Scientist: The target is copper resistance protein CopC from an Oxalobacteraceae bacterium: MNYFSFKRIFTIAAATLLASLAQLSWAHAVLQKSSPASNAVLSAAPKEIRTAFNEALEAAFSTITVSDDIGKMVATAKSNVDPADPKAMSLALPPMTAGRYHVKWTAVTVDGHRTHGTYTFSVRK

The starting nanobody, numbered sequentially along its chain, is: QVQLQESGGGLVQAGGSLRLSCAASGSISSRRLWTWYRQAPGKQREWVATMFSGGETKYASSVEGRFTLSRDNAKNTVYLQMNSLKPEDTAVYYCNLYQRGRDYWGQGTQVTVSS

The predicted pose of the binder on its target:
């Protein structure tokens, strides 16, 4: 095998791998990052929830809600998919007291795939 | 695959108007996001406006009230109507289409607003 034949074979294999990795870019949303982080214990009440996903979200069907330990809804504002970064969505929070809080999120990707999840964070005294 | 072609840029005096177009060719999904970005020399790319699949539009605060997104689904084209242009709107404007887990970019169109 000469130099040009080996280089062409390697180039084709690399292109096939990159195309395969691009196809592994799933339509399903996977939560990659949150602020506050899951199980975080914060010394100050956060002013927002921000979640970031691997795929762009559909604003009409994607939501974040927050409740306290007895199930009372904390935020009454609507959550929003960030139009400048549609892989992220956020929810503005009112002033919060010390306690444990439950975040529930529903993410619908642009391609229509729905996922959901929950996590907690705490605000200490 | 998908290809995007921006058009409608040019030189305009402050206070003037331009309409940018972004036409998509190829296999276009009914579930897609259209986004405009802009980049001035030496600056970071700035988000301008987004149209979600259902047609809801959102704008950067710097352009809200002056810029309007619209679309023609039969032509797979989105438009950015830019009114009351200011010198700080000078930039290369880029169209982005997000569908099926992928971003597609146009090559950009220059908008120059003279004072």

Colleague: All structures and binding effects here are computed, not measured.

Scientist: If the Y98F, R100K candidate were built, would it outbind the starting design?

Colleague: Probably not; it is predicted to fall far short. The binder's Tyr98, in CDR3, hydrogen-bonds to target Glu55 and the Ala56 backbone and rests against Ala56 and Val110. The backbone of binder Arg100 hydrogen-bonds to target Asp111. The candidate has no reliable placement, and either swap could be responsible. The start remains our reference.

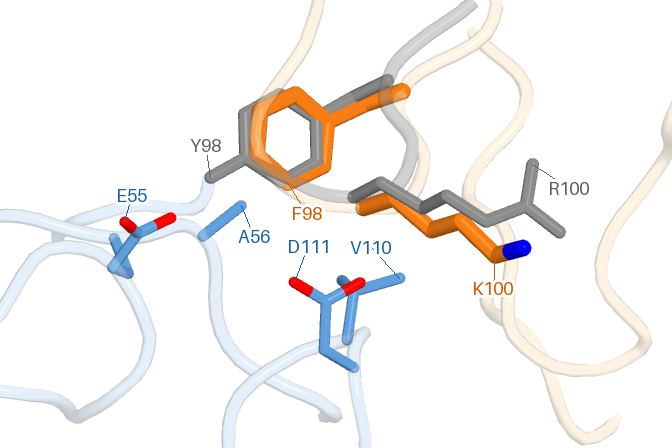
Y98F and R100K, with old side chains gray, new ones orange, and target Glu55, Ala56, Val110 and Asp111 blue. Only one of the repeated predictions is pictured each time, with dashes for its possible hydrogen bonds; the text counts only contacts that most of the models share.

Scientist: Is K58R likely to reinforce the interaction?

Colleague: No, it is predicted to undermine it severely. The binder's Lys58, in CDR2, lies against target Pro83, and with arginine the complex becomes uncertain. The charge is unchanged, and that contact doesn't explain the loss.

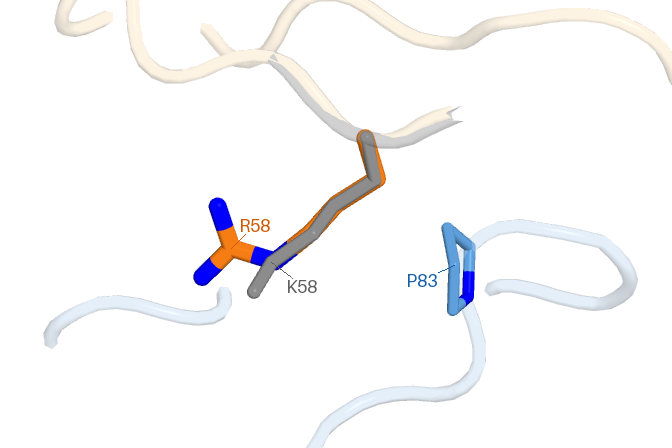
K58R overlaid on the reference pose beside target Pro83.

Scientist: Should I expect R31I with G54D to leave binding intact, or change it?

Colleague: Expect a large change for the worse. The binder's Arg31, in CDR1, leans on target Val110, Asp111 and Gly112, while its Gly54, in CDR2, grazes target Glu58. No dependable arrangement emerges afterward. Removing positive charge and adding negative charge near acidic residues could both hurt.

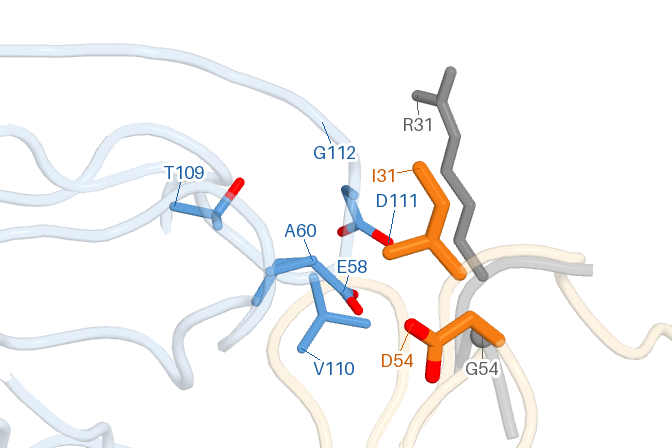
R31I and G54D overlaid on the reference pose near target Glu58, Val110, Asp111 and Gly112.

Scientist: Assess whether G54N with K58R damages binding.

Colleague: It doesn't; predicted binding improves, and this becomes the reference. The binder's Asn54 brushes target Ala60 as well as Glu58, and its Arg58 sits against target Pro83 as lysine did. Since K58R alone fares badly, asparagine seems to matter, whether independently or through the pairing. Such light contacts don't explain the gain.

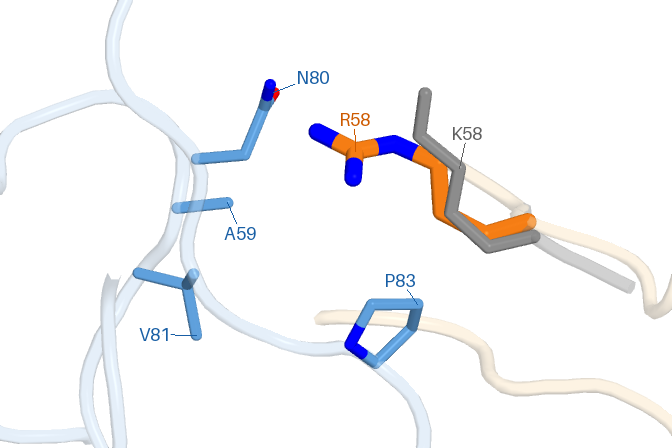
K58R with target Ala59, Asn80, Val81 and Pro83.

Scientist: Is Y98R harmful or helpful?

Colleague: Very harmful, by prediction. In the reference, binder Tyr98 hydrogen-bonds to the target's Ala56 backbone and covers Ala56 and Val110. Arginine leaves the docking unresolved, perhaps because a flexible, charged chain replaces a ring poorly on that nonpolar patch.

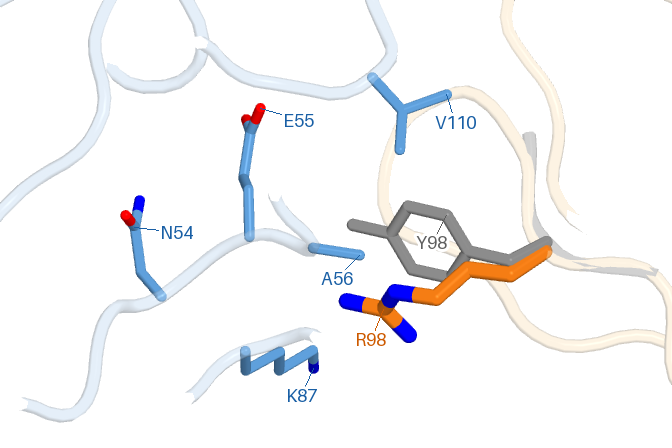
Y98R overlaid on the reference pose near target Glu55, Ala56, Lys87 and Val110.

Scientist: Would a candidate with L33W and F52W beat the reference?

Colleague: Probably not; its computed binding is far worse. The binder's Leu33, in CDR1, nestles against target Pro86 and Val110, and its Phe52, in CDR2, against target Ala59, Val81 and Pro83. With both enlarged, no convincing fit appears. Crowding is plausible, but this pair alone can't show where.

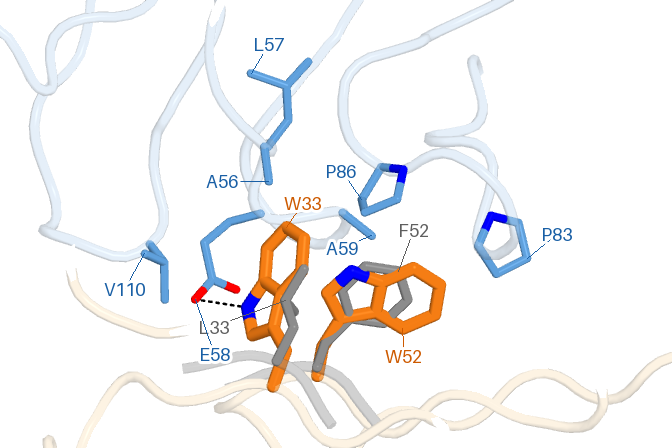
L33W and F52W with target Ala59, Pro83, Pro86 and Val110.

Scientist: Is R58L likely to strengthen the interaction?

Colleague: No, the prediction is much weaker binding. The binder's Arg58 rests on target Pro83, whereas leucine yields no trustworthy complex. A hydrophobic side chain apparently isn't enough beside that proline.

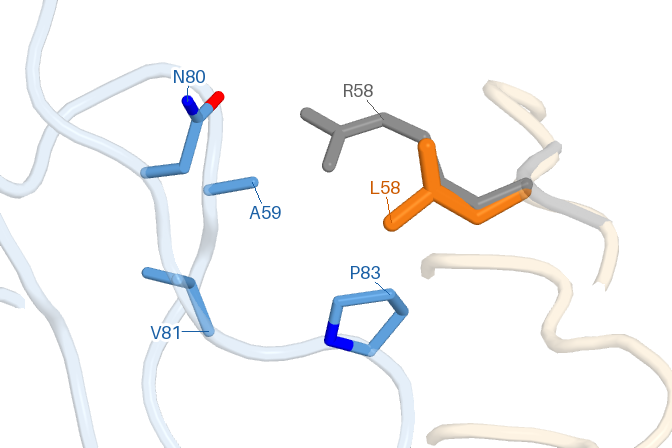
R58L overlaid on the reference pose near target Val81 and Pro83.

Scientist: Should I expect F52Y to preserve binding, or alter it?

Colleague: Expect it to worsen. The binder's Tyr52 still touches target Ala59 and gains a hydrogen bond to the Val81 backbone, but loses phenylalanine's packing against Val81 and Pro83. The new bond seemingly doesn't repay the lost nonpolar contact.

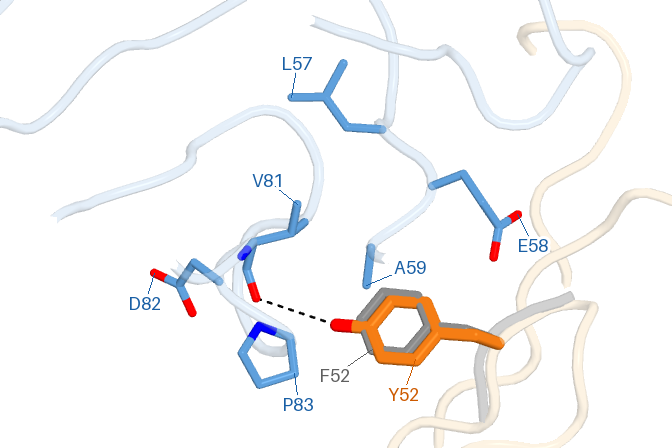
F52Y with target Ala59, Val81 and Pro83.

Scientist: Assess whether R31Y with Y98F damages binding.

Colleague: It does; modelled binding suffers greatly. The binder gives up the arginine lying against target Val110 and Asp111, along with the hydroxyl that bonds to the target's Ala56 backbone. The new contacts are uncertain, and this candidate doesn't separate the swaps.

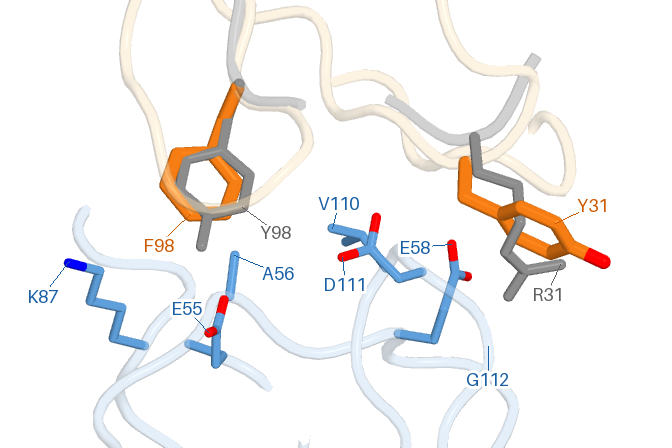
R31Y and Y98F with target Ala56, Val110 and Asp111.

Scientist: Is T50K with R100H harmful or helpful?

Colleague: Harmful, according to the prediction. The binder's His100 hydrogen-bonds to target Asp111 through backbone and side chain, where the reference's arginine only skims it, and the binder's Ser53 backbone gains a bond to target Glu58. But in CDR2, Lys50 loses threonine's hydrogen bond to the target's Pro83 backbone, though it touches Pro83 and Pro86. Binder Trp47 also loses its bond to that backbone, and binder Phe52 its contact with that proline. I infer that the hold on Pro83 outweighs the gains.

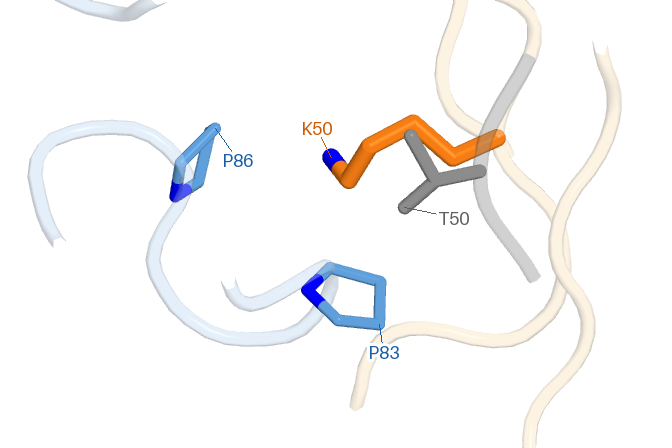
T50K with target Pro83 and Pro86.

Scientist: Assuming R31I alone were built, would it beat the reference?

Colleague: Probably not; it is expected to trail by a wide margin. The binder's Arg31 meets target Val110 and Asp111, and isoleucine leaves no settled binding mode. It might suit the valine, but it lacks arginine's reach and a charge to complement the aspartate.

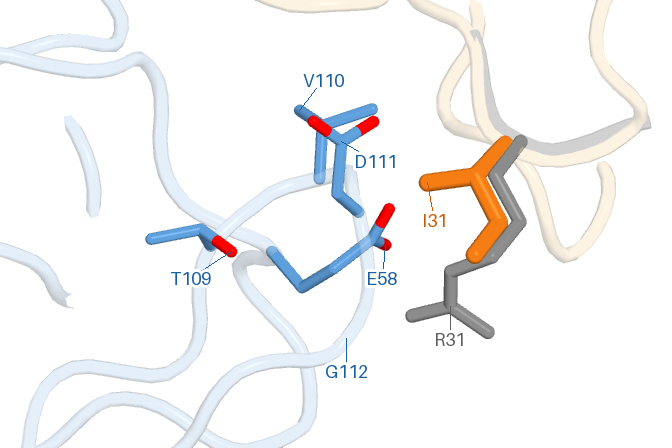
R31I overlaid on the reference pose near target Val110 and Asp111.

Scientist: Is the interaction likely to be reinforced by R58I?

Colleague: No, it is badly undermined in the prediction. Binder Arg58 contacts target Pro83, but with isoleucine, as with leucine, the nanobody can't be placed reliably. Branched nonpolar chains may fit poorly here.

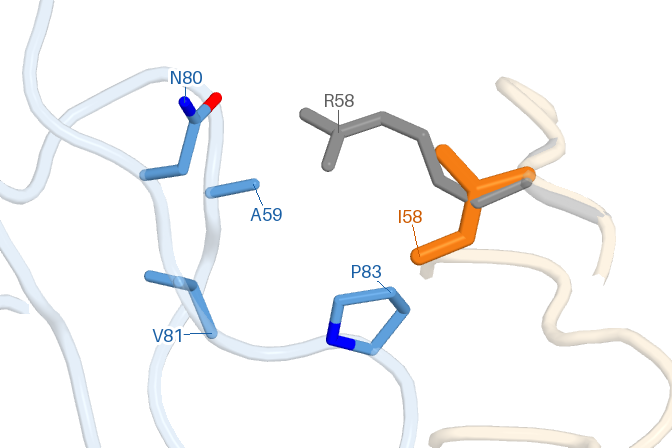
R58I overlaid on the reference pose near target Val81 and Pro83.

Scientist: Should I expect Y98F by itself to leave binding intact?

Colleague: No, expect a steep decline. The binder keeps its ring but loses the hydroxyl that bonds to the target's Ala56 backbone, and the complex becomes doubtful. That suggests the hydrogen bond is an anchor, and its loss could suffice to explain both earlier pairs containing Y98F.

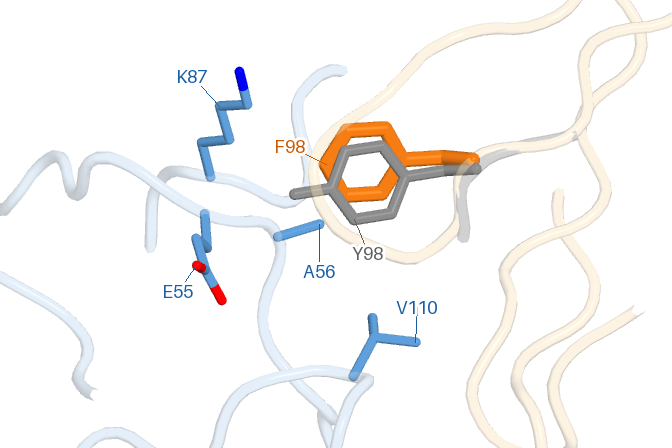
Y98F overlaid on the reference pose near target Glu55, Ala56 and Val110.

Scientist: Does S53F damage binding?

Colleague: It does; computed binding suffers. The binder's Ser53, in CDR2, hydrogen-bonds to target Glu58, while phenylalanine merely presses against it. A carboxylate presumably prefers a hydroxyl to a nonpolar ring.

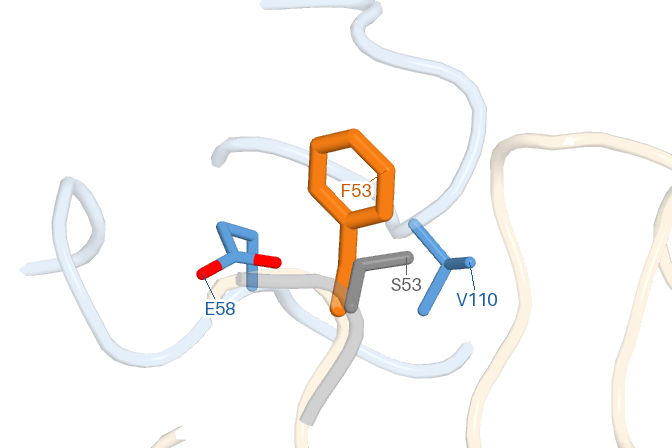
S53F with target Glu58 and Val110.

Scientist: Is T50L with R58T helpful or harmful?

Colleague: Strongly harmful, as modelled. The binder's Thr50 and Arg58 both touch target Pro83, with the threonine also bonding to its backbone. The candidate finds no credible position. Leucine's side chain cannot make that bond, though shortening residue 58 may matter too.

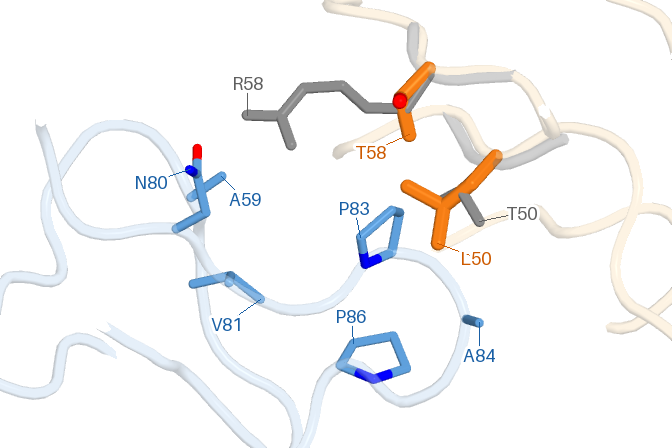
T50L and R58T overlaid on the reference pose near target Val81, Pro83 and Pro86.

Scientist: Would an R100E candidate outbind the reference?

Colleague: Probably not; predicted binding drops sharply. The binder's Arg100 only grazes target Asp111, yet with glutamate the docking is unclear. Repulsion between the carboxylates is a plausible cause, since charges interact without close packing.

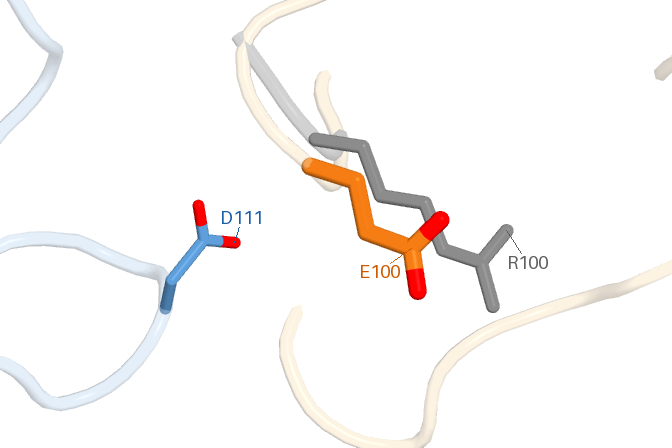
R100E with target Asp111.

Scientist: Is F52W alone likely to reinforce the interaction?

Colleague: Yes, it is predicted to, and this becomes the reference. The binder's Trp52 keeps phenylalanine's contacts with target Ala59, Val81 and Pro83, reaches Glu58, and hydrogen-bonds to the Leu57 backbone, although binder Arg31 slips off target Val110. Unlike tyrosine, tryptophan adds a bond without surrendering its packing, which probably explains the gain. It also points to L33W, alone or in combination, as the trouble in the earlier pair.

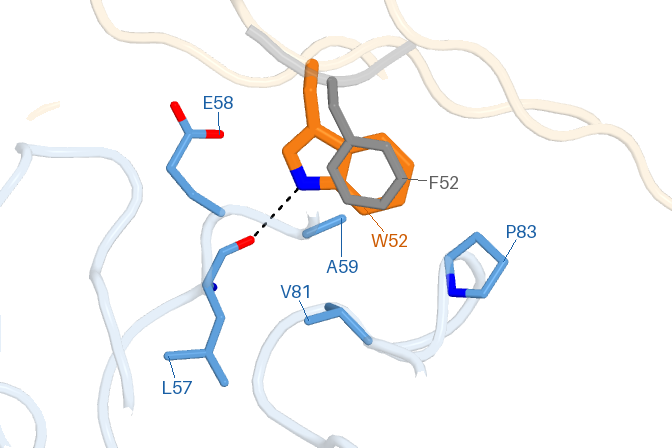
F52W with target Leu57, Glu58, Ala59, Val81 and Pro83.

Scientist: Which design is best overall?

Colleague: The one carrying F52W, G54N and K58R, which has a confidently modelled interface and is predicted to bind far better than the start: QVQLQESGGGLVQAGGSLRLSCAASGSISSRRLWTWYRQAPGKQREWVATMWSNGETRYASSVEGRFTLSRDNAKNTVYLQMNSLKPEDTAVYYCNLYQRGRDYWGQGTQVTVSS

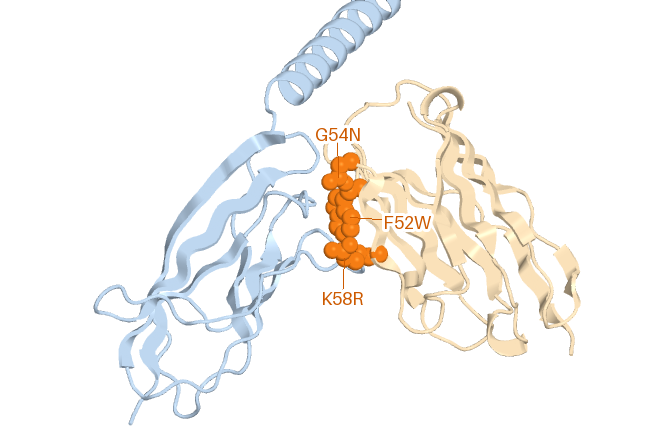
The final complex, with the target pale blue, the binder pale orange, and side chains that differ from the start as orange spheres.

Scientist: What does this target want from a binder?

Colleague: The predictions favor packing against its loops, combined with hydrogen bonds to their backbone. Keep the binder's framework Trp47 and CDR2 Thr50, which do both at target Pro83, and its Tyr98, hydroxyl included, which does both at target Ala56. At binder position 52, tryptophan is favored for covering target Ala59, Val81 and Pro83 while bonding to Leu57.

Around that core, they favor a modest hydrophobic side chain like Leu33 against target Pro86 and Val110, a small hydrogen-bond donor like Ser53 near target Glu58, and the binder's positive Arg31 and Arg100 near target Asp111. Keep binder Asn54 and Arg58 together, since that arginine fares well only with the asparagine.

On the binder, the predictions argue against phenylalanine or arginine at 98, isoleucine at 31, leucine or isoleucine at 58, negative charge at 100, and bulky rings at 53 and probably 33. They also disfavor gaining hydrogen bonds at the cost of contact with the target's Pro83.